The target was an Ecp2 effector protein-like domain-containing protein from the leotiomyceta fungi, possibly just one domain of it, and the binder was a 90-residue helical minibinder.

Target sequence: MQFSSFVLALFGFLSTLVTASQCTGHKENAGYCTVLTYEDRTTLNTSPPSTSQCERSCKDVLTDAGDWIVSFNGKPAGYVQHMVNSDCSFSVGRGTGEPSDYQFYMDNQDIVDIIDEVNVRFGGKHGGRVSAQGTMKCQGRLATWYVD

Starting binder: QMTAYDLRSEIKKKIRSASKEQRQAFFNVFKELMKEEGLEEMLKEISGFNAEGAPADELMAFISQQLRKLDHEKRKRLLRYLLRELKKIL

Predicted structure:
Amino acid sequence: MQFSSFVLALFGFLSTLVTASQCTGHKENAGYCTVLTYEDRTTLNTSPPSTSQCERSCKDVLTDAGDWIVSFNGKPAGYVQHMVNSDCSFSVGRGTGEPSDYQFYMDNQDIVDIIDEVNVRFGGKHGGRVSAQGTMKCQGRLATWYVD
Amino acid sequence: QMTAYDLRSEIKKKIRSASKEQRQAFFNVFKELMKEEGLEEMLKEISGFNAEGAPADELMAFISQQLRKLDHEKRKRLLRYLLRELKKIL
């Protein structure tokens, strides 16, 4: 009884500390980005993806060799670059205070880490549906990211 | 066995521990590979890249961006080749 309860508690504790299976990737990869803010937008999206759809997007990202250029050079105001185009999308727009023309790199790990954290933070609040945005700094440049 | 991301991640890890001379040698392997694959249009961009002075992550990002122009199966095959050649250099 006591040994079984202790073992279950230990596994339960370790399980809650483990990252999502489809978004794990290679956590040791230092990407190019540091996320600054996460904003829950699930109630503002008329058709938010499920956390399962977002895990599938992570799997797709992690089969791609990556690295990605995000570029706003010659793009109109309000442009967003669609990096992941599926049931759970990942997009990037300009950051506040940046010039209209600039670019930076993103690693696959940068993308799946954001999606993973969105699922962790917001997936339980809306019946397994999520939509979010936030800010980040990549190679010294500010940007806005979107998970829809 | 390994995904394309697994292969690139392994290359990136190894490049971080490589000397400037080893990184340049690896970049030369990449340049010859692009030539052999008939991707001469891309070589103008490639020849303008300063591989000797680039940090390892910038070198790998540049290589990965060129390979993204190829279909997935070809990228994976070329990444596998590049990993093998990098191991010979190190």

The site on the target was mostly loop: G25, H26, E28, N29, Y32, the stretch from D64 to D67, and D107. Strands supplied W68, I69 and Y105, and helices supplied L62, T63, N108 and Q109. All structures and binding changes here were computed, and none was checked by measurement.

The starting binder, the initial lead, could not be placed reliably on the target, so its residues had no assignable contacts. The first mutant changed A to L at position 4, in helix 1, and H to R at position 72, in helix 5. It was predicted to bind less avidly than the start. The added bulk and charge left the placement uncertain.

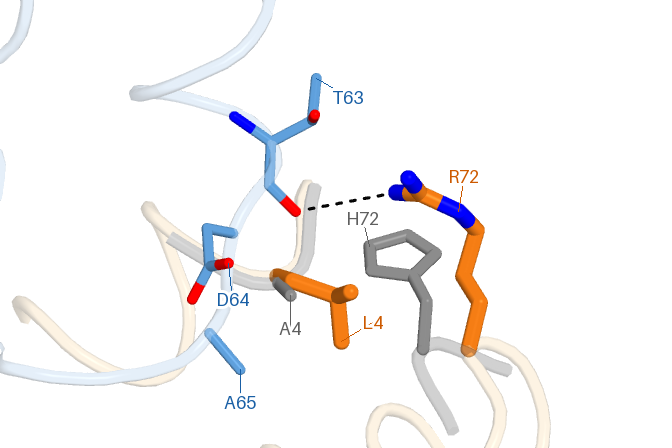
A4L and H72R near target T63, D64 and A65, with old side chains gray, new ones orange and target residues blue. Throughout, dashed lines are the polar contacts of just the one model drawn; only those that persist from model to model count as bonds in the text.

Next came Y to I at position 5 and M to N at position 60, in helix 4. I'd call this pair a predicted loser for binding. It removed an aromatic ring and made a hydrophobic position polar, but without a dependable pose I could blame neither substitution.

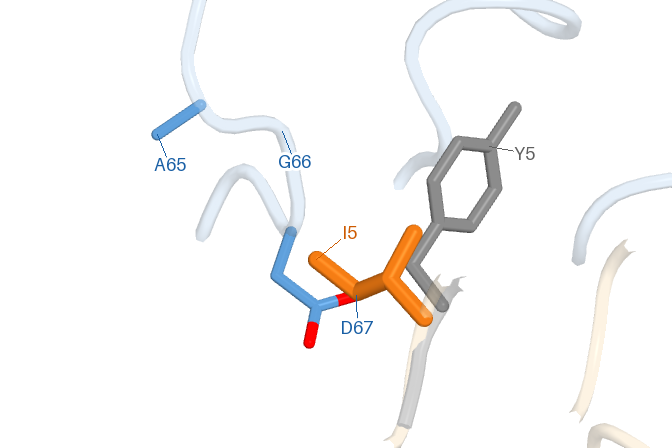
Y5I near target A65, G66 and D67, with the old binder laid onto the new pose.

Another mutant made helix 1 more polar, with A to S at position 4 and Y to E at position 5. With these in place, predicted binding fell. No defined interface emerged to explain why.

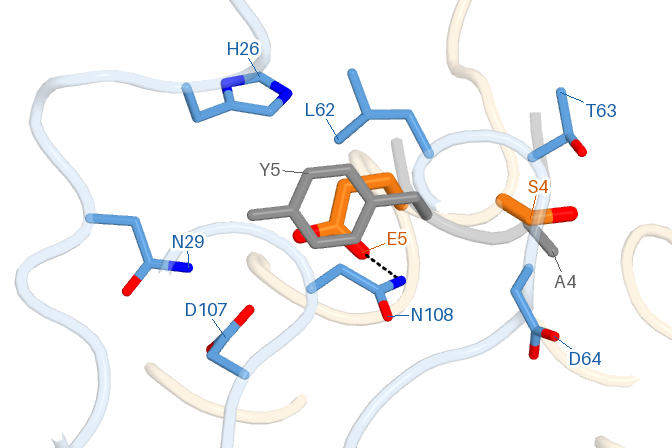
Y5E and A4S with target H26, N29, L62, D107 and N108.

Further along that helix, D to N at position 6 was paired with S to A at position 9, removing a charge and a hydroxyl. The computed consequence was weakened binding, again with no settled orientation.

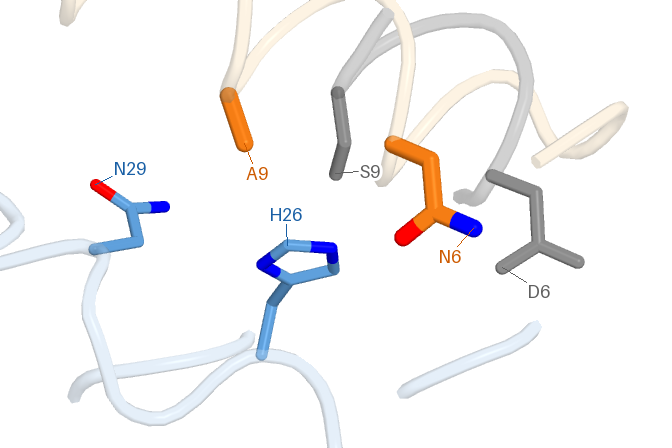
S9A and D6N beside target H26 and N29.

In helix 4, Q to V at position 65 and R to L at position 68 replaced long polar side chains with hydrophobic ones. This binder was expected to bind less avidly than the current lead, and the greasier surface found no reliable seat.

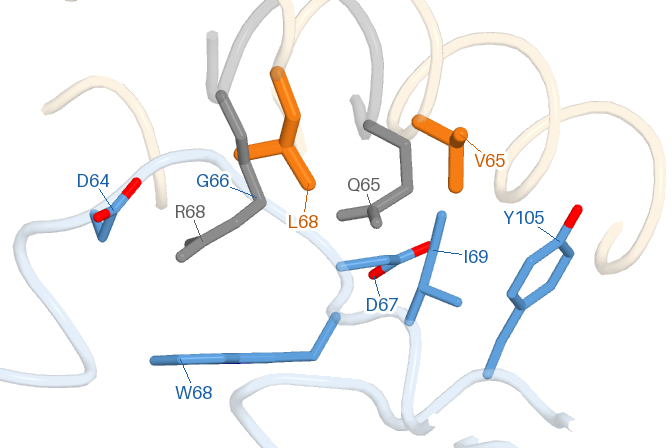
Q65V and R68L near target D64, D67, W68 and I69.

S to A at position 9 returned, now with D to E at position 6, which lengthened the acid. I'd count this a modelled loser, still without a credible pose. Since both mutants with A9 also altered position 6, the alanine's own effect stayed unknown.

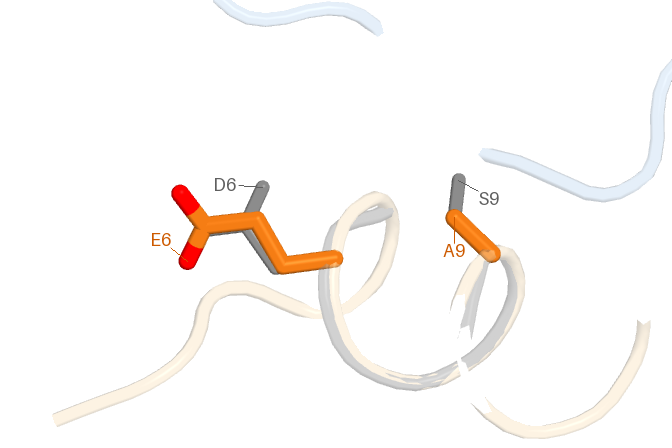
S9A and D6E with the old binder laid onto the new pose and no target residue close enough to draw.

A to L at position 4 was then tried alone. Predicted binding dropped, and the placement remained uncertain. Leucine was therefore unfavorable here even without the accompanying R72.

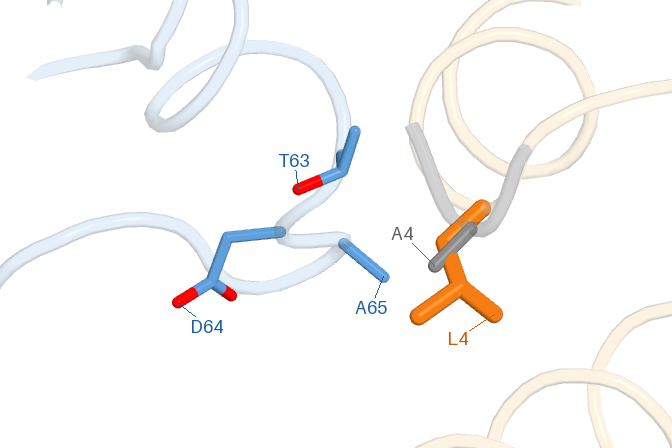
A4L beside target T63, D64 and A65.

The next mutant took an arginine out of helix 1 and put one into helix 5: R to Y at position 8 and L to R at position 79. The modelled result was weaker binding, with no trustworthy contacts to interpret.

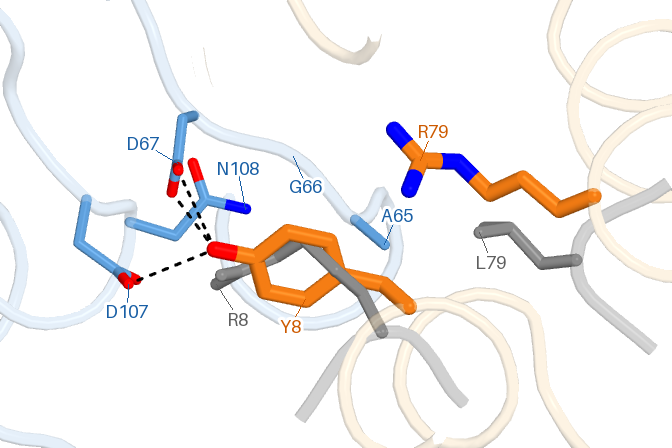
R8Y and L79R near target A65, G66, D67, D107 and N108.

E to N at position 58 and R to H at position 68 replaced charged residues in helix 4. This mutant was predicted to bind less avidly than the start, which remained the current lead. Its orientation was also unresolved.

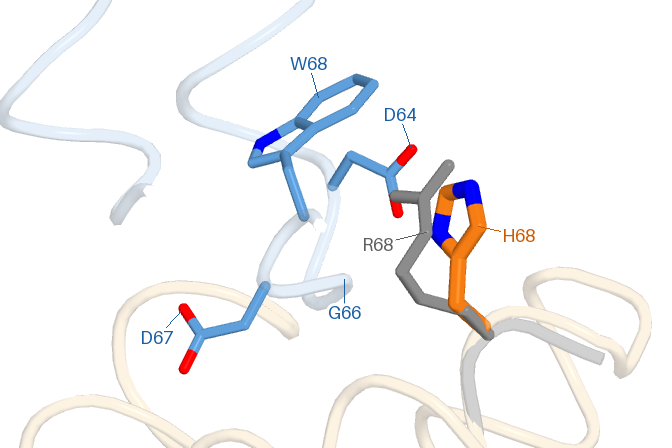
R68H near target D64, G66, D67 and W68.

A to V at position 61 enlarged a small side chain in helix 4 that had no assignable partner. I'd call it a predicted winner by a wide margin, and it became the current lead. The binder now took up a defined pose, with V61 packed against the target's D67, I69 and Y105. Valine's extra methyl groups probably filled space against the I69 and Y105 side chains that alanine could not reach, anchoring the helix.

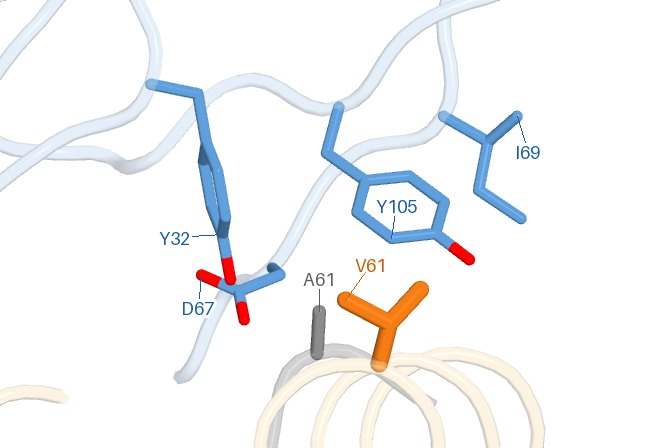
A61V with target Y32, D67, I69 and Y105.

On that background came Y to N at position 5 and K to Y at position 12. The binder's Y5 had rested on target H26, L62 and N108 and hydrogen-bonded to N29 and D107. Its K12 had hydrogen-bonded to Y32 and formed salt bridges with D67 and D107. With both replaced, predicted binding fell steeply and the defined pose was gone. Losing a positive charge between the target's aspartates was a plausible cause, though the loss of the Y5 ring could not be separated from it.

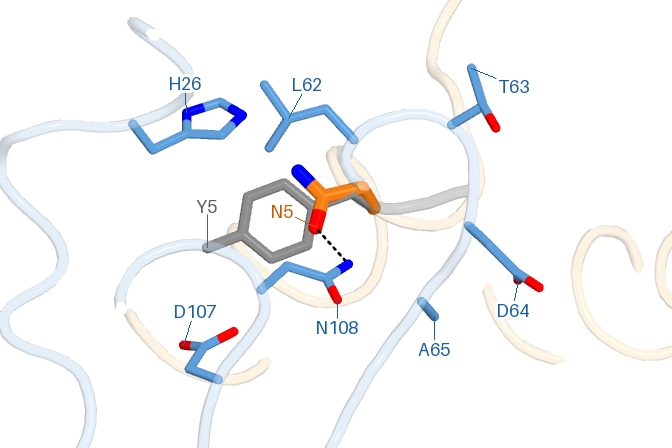
Y5N near target H26, L62, D107 and N108.

D to N at position 6 was tested alone, replacing an aspartate that had hydrogen-bonded to target H26. The computed consequence was greatly weakened binding. N6 kept that bond and also packed against H26, so the local contacts did not explain the result. Elsewhere, binder S64 lost its hydrogen bond to the target's D67 backbone and binder R75 its salt bridge to D64, suggesting that the pose had shifted.

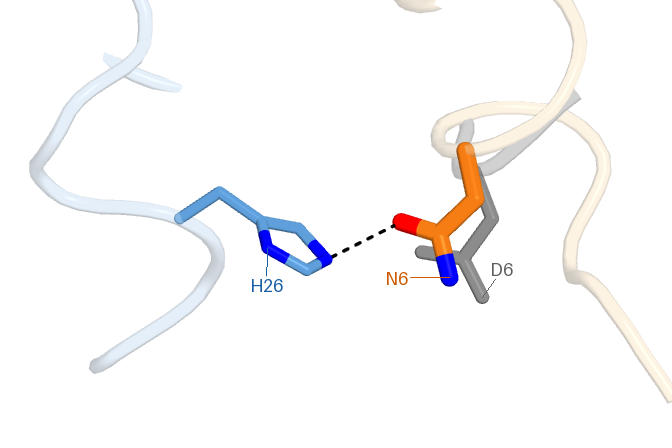
D6N beside target H26.

Y to E at position 5, also alone, removed the ring that lay against target H26, L62 and N108. This binder was expected to bind about as avidly as the current lead, and it was not kept. E5 still touched L62 and hydrogen-bonded to N108, though it sat near the like charge of D107. Binder T3, A4 and R8 lost contacts with L62 or A65, while R8, S9 and S64 gained others with G66, H26 and A65, respectively. These adjustments may have compensated; either way, the ring was not essential in the model.

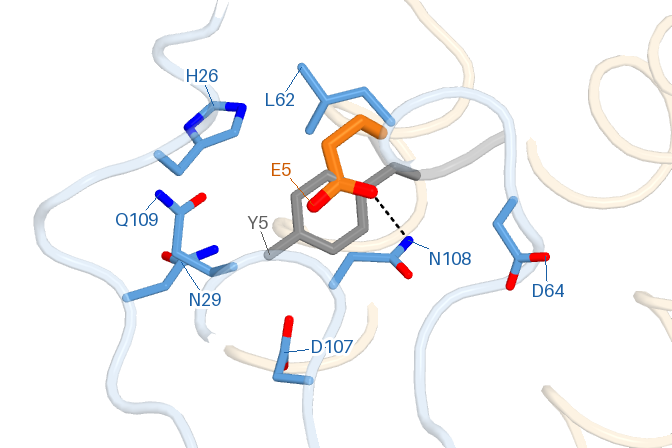
Y5E with target H26, N29, L62, D107 and N108.

The next mutant combined A to W at position 4 with S to T at position 64. Binder A4 had nestled against target A65, while S64 had packed on D67 and hydrogen-bonded to the G66 and D67 backbone. I'd call the pair a heavy loser in the prediction. W4 reached both A65 and G66, but T64 lost the hydrogen bonds and only grazed D67. Binder T3 and R8 also let go of L62 and A65, respectively. Either larger side chain could have crowded this close approach to the target's loop.

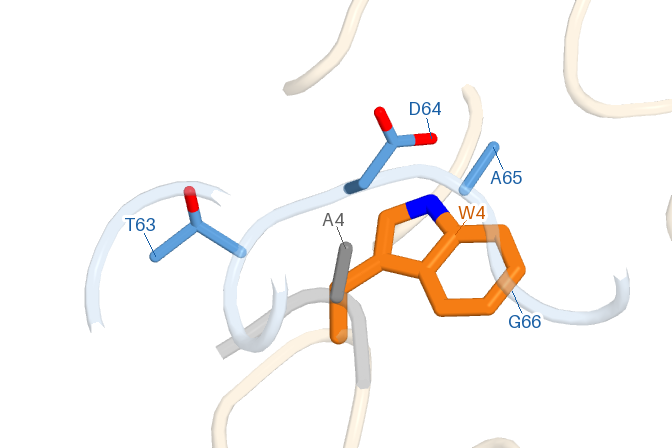
A4W near target T63, D64, A65 and G66.

D to E at position 57 came with Q to F at position 65. Binder D57 had lain against target Y32, and Q65 had touched I69 and hydrogen-bonded to the D67 backbone. With these substitutions, modelled binding fell sharply and no reliable pose survived. Phenylalanine's side chain could not make that hydrogen bond, although the longer acid at 57 may also have fitted poorly.

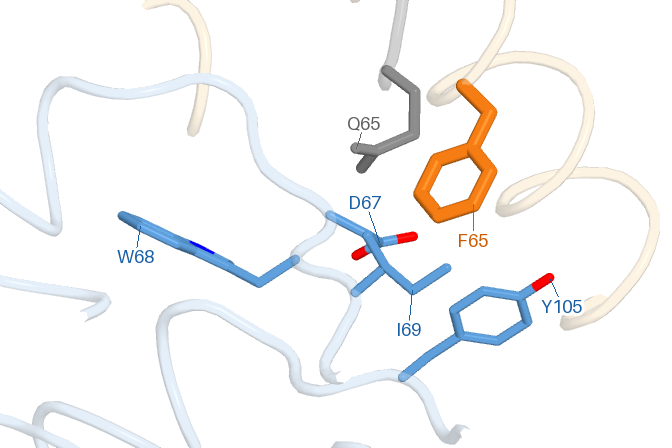
Q65F near target D67, W68, I69 and Y105.

Position 65 was revisited with Q to E, alongside E to M at position 58, where the glutamate had only brushed target Y105. The predicted consequence was strengthened binding, and both substitutions entered the current lead. M58 remained marginal, while E65 kept the I69 packing and hydrogen-bonded to the backbone of I69 instead of D67. Binder Y5 gained main-chain hydrogen bonds with L62 and D64 and packed against G66, though the A4 contact with A65 and the R75 salt bridge were lost. Better seating of the binder might explain the gain, but neither substitution was isolated.

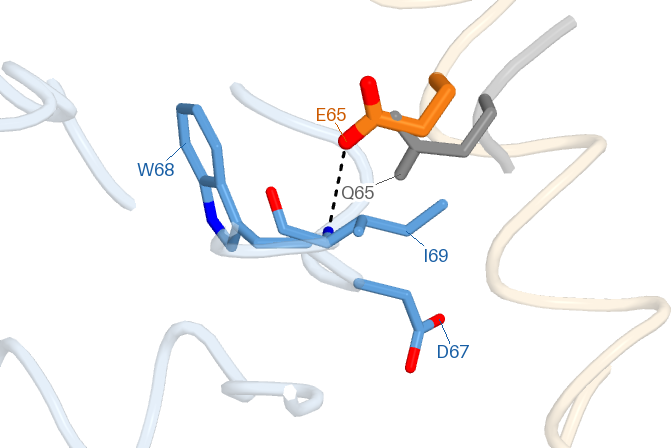
Q65E beside target D67, W68 and I69.

In helix 5, R to K at position 75 was paired with L to F at position 79. Binder R75 had hydrogen-bonded to the target's T63 backbone and leaned on D64, while L79 had scarcely reached A65. This mutant was predicted to bind far less avidly than the current lead. Locally it looked reasonable: K75 kept the hydrogen bond and formed a salt bridge with D64, F79 packed against A65, and binder S64 gained contact with G66. However, Y5 lost its newly acquired contacts with L62, D64 and G66, so the closer fit of helix 5 may have come at the expense of helix 1.

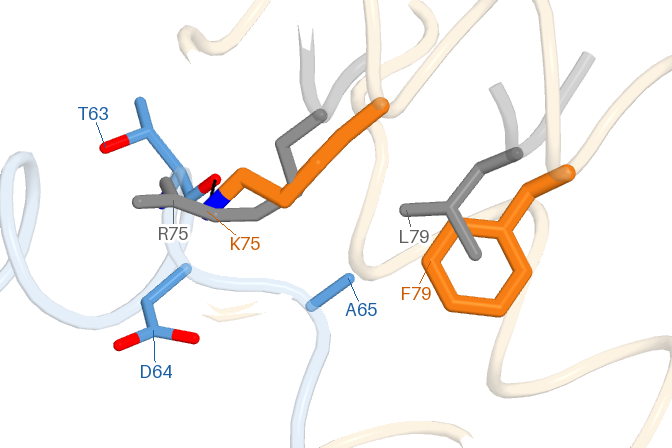
R75K and L79F near target T63, D64 and A65.

S to H at position 9 was combined with L to M at position 59. Binder S9 had hydrogen-bonded to target N29, and L59 had no persistent partner on the target. I'd call this a predicted winner, and both substitutions were kept. H9 packed against H26 and N29 and hydrogen-bonded to E28, while M59 still made no lasting contact. Binder Y5 gained G25 and Q109 as partners, giving up G66 and its hydrogen bonds to D64 and D107. Histidine's longer reach and polar ring seemed the likelier cause, although an indirect effect of M59 could not be excluded.

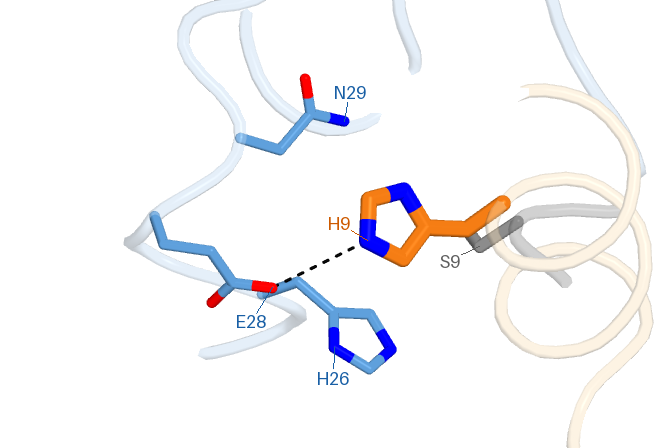
S9H with target H26, E28 and N29.

That mutant was the best design overall, carrying H9, M58, M59, V61 and E65. It had a confidently modelled interface and was predicted to bind far better than the start.

Final binder: QMTAYDLRHEIKKKIRSASKEQRQAFFNVFKELMKEEGLEEMLKEISGFNAEGAPADMMMVFISEQLRKLDHEKRKRLLRYLLRELKKIL

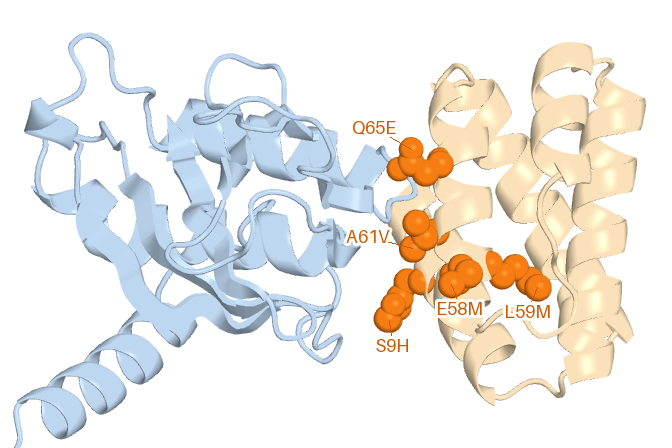
The final complex, with the target pale blue, the binder pale orange and side chains that differ from the start as orange spheres.

For this target, the predictions favored, most clearly, a compact hydrophobic side chain at binder position 61, with valine against target I69 and Y105. The target's acidic residues were met by basic ones, with binder R8 and K12 at D67 and D107, and R68 at D64. Binder D57 hydrogen-bonded to Y32, and R75 to the T63 backbone. At the target's H26 loop, the model preferred aspartate to asparagine at position 6 and favored the design with histidine at 9. Tyrosine at 5 made broad contacts, though glutamate was tolerated. The best design kept small residues, A4 and S64, against the target's A65 to D67 loop, and had a polar residue at 65, although E65 was not among its final contacts.

The predictions argued against neutralizing D6 and, less certainly because the evidence came from paired substitutions or uncertain poses, against removing K12 or adding bulk at 4, 64, 65 or 79. New local contacts repeatedly accompanied weaker predicted binding when contacts elsewhere were lost, so the favored designs were those that kept both helix 1 and helix 4 seated on the target.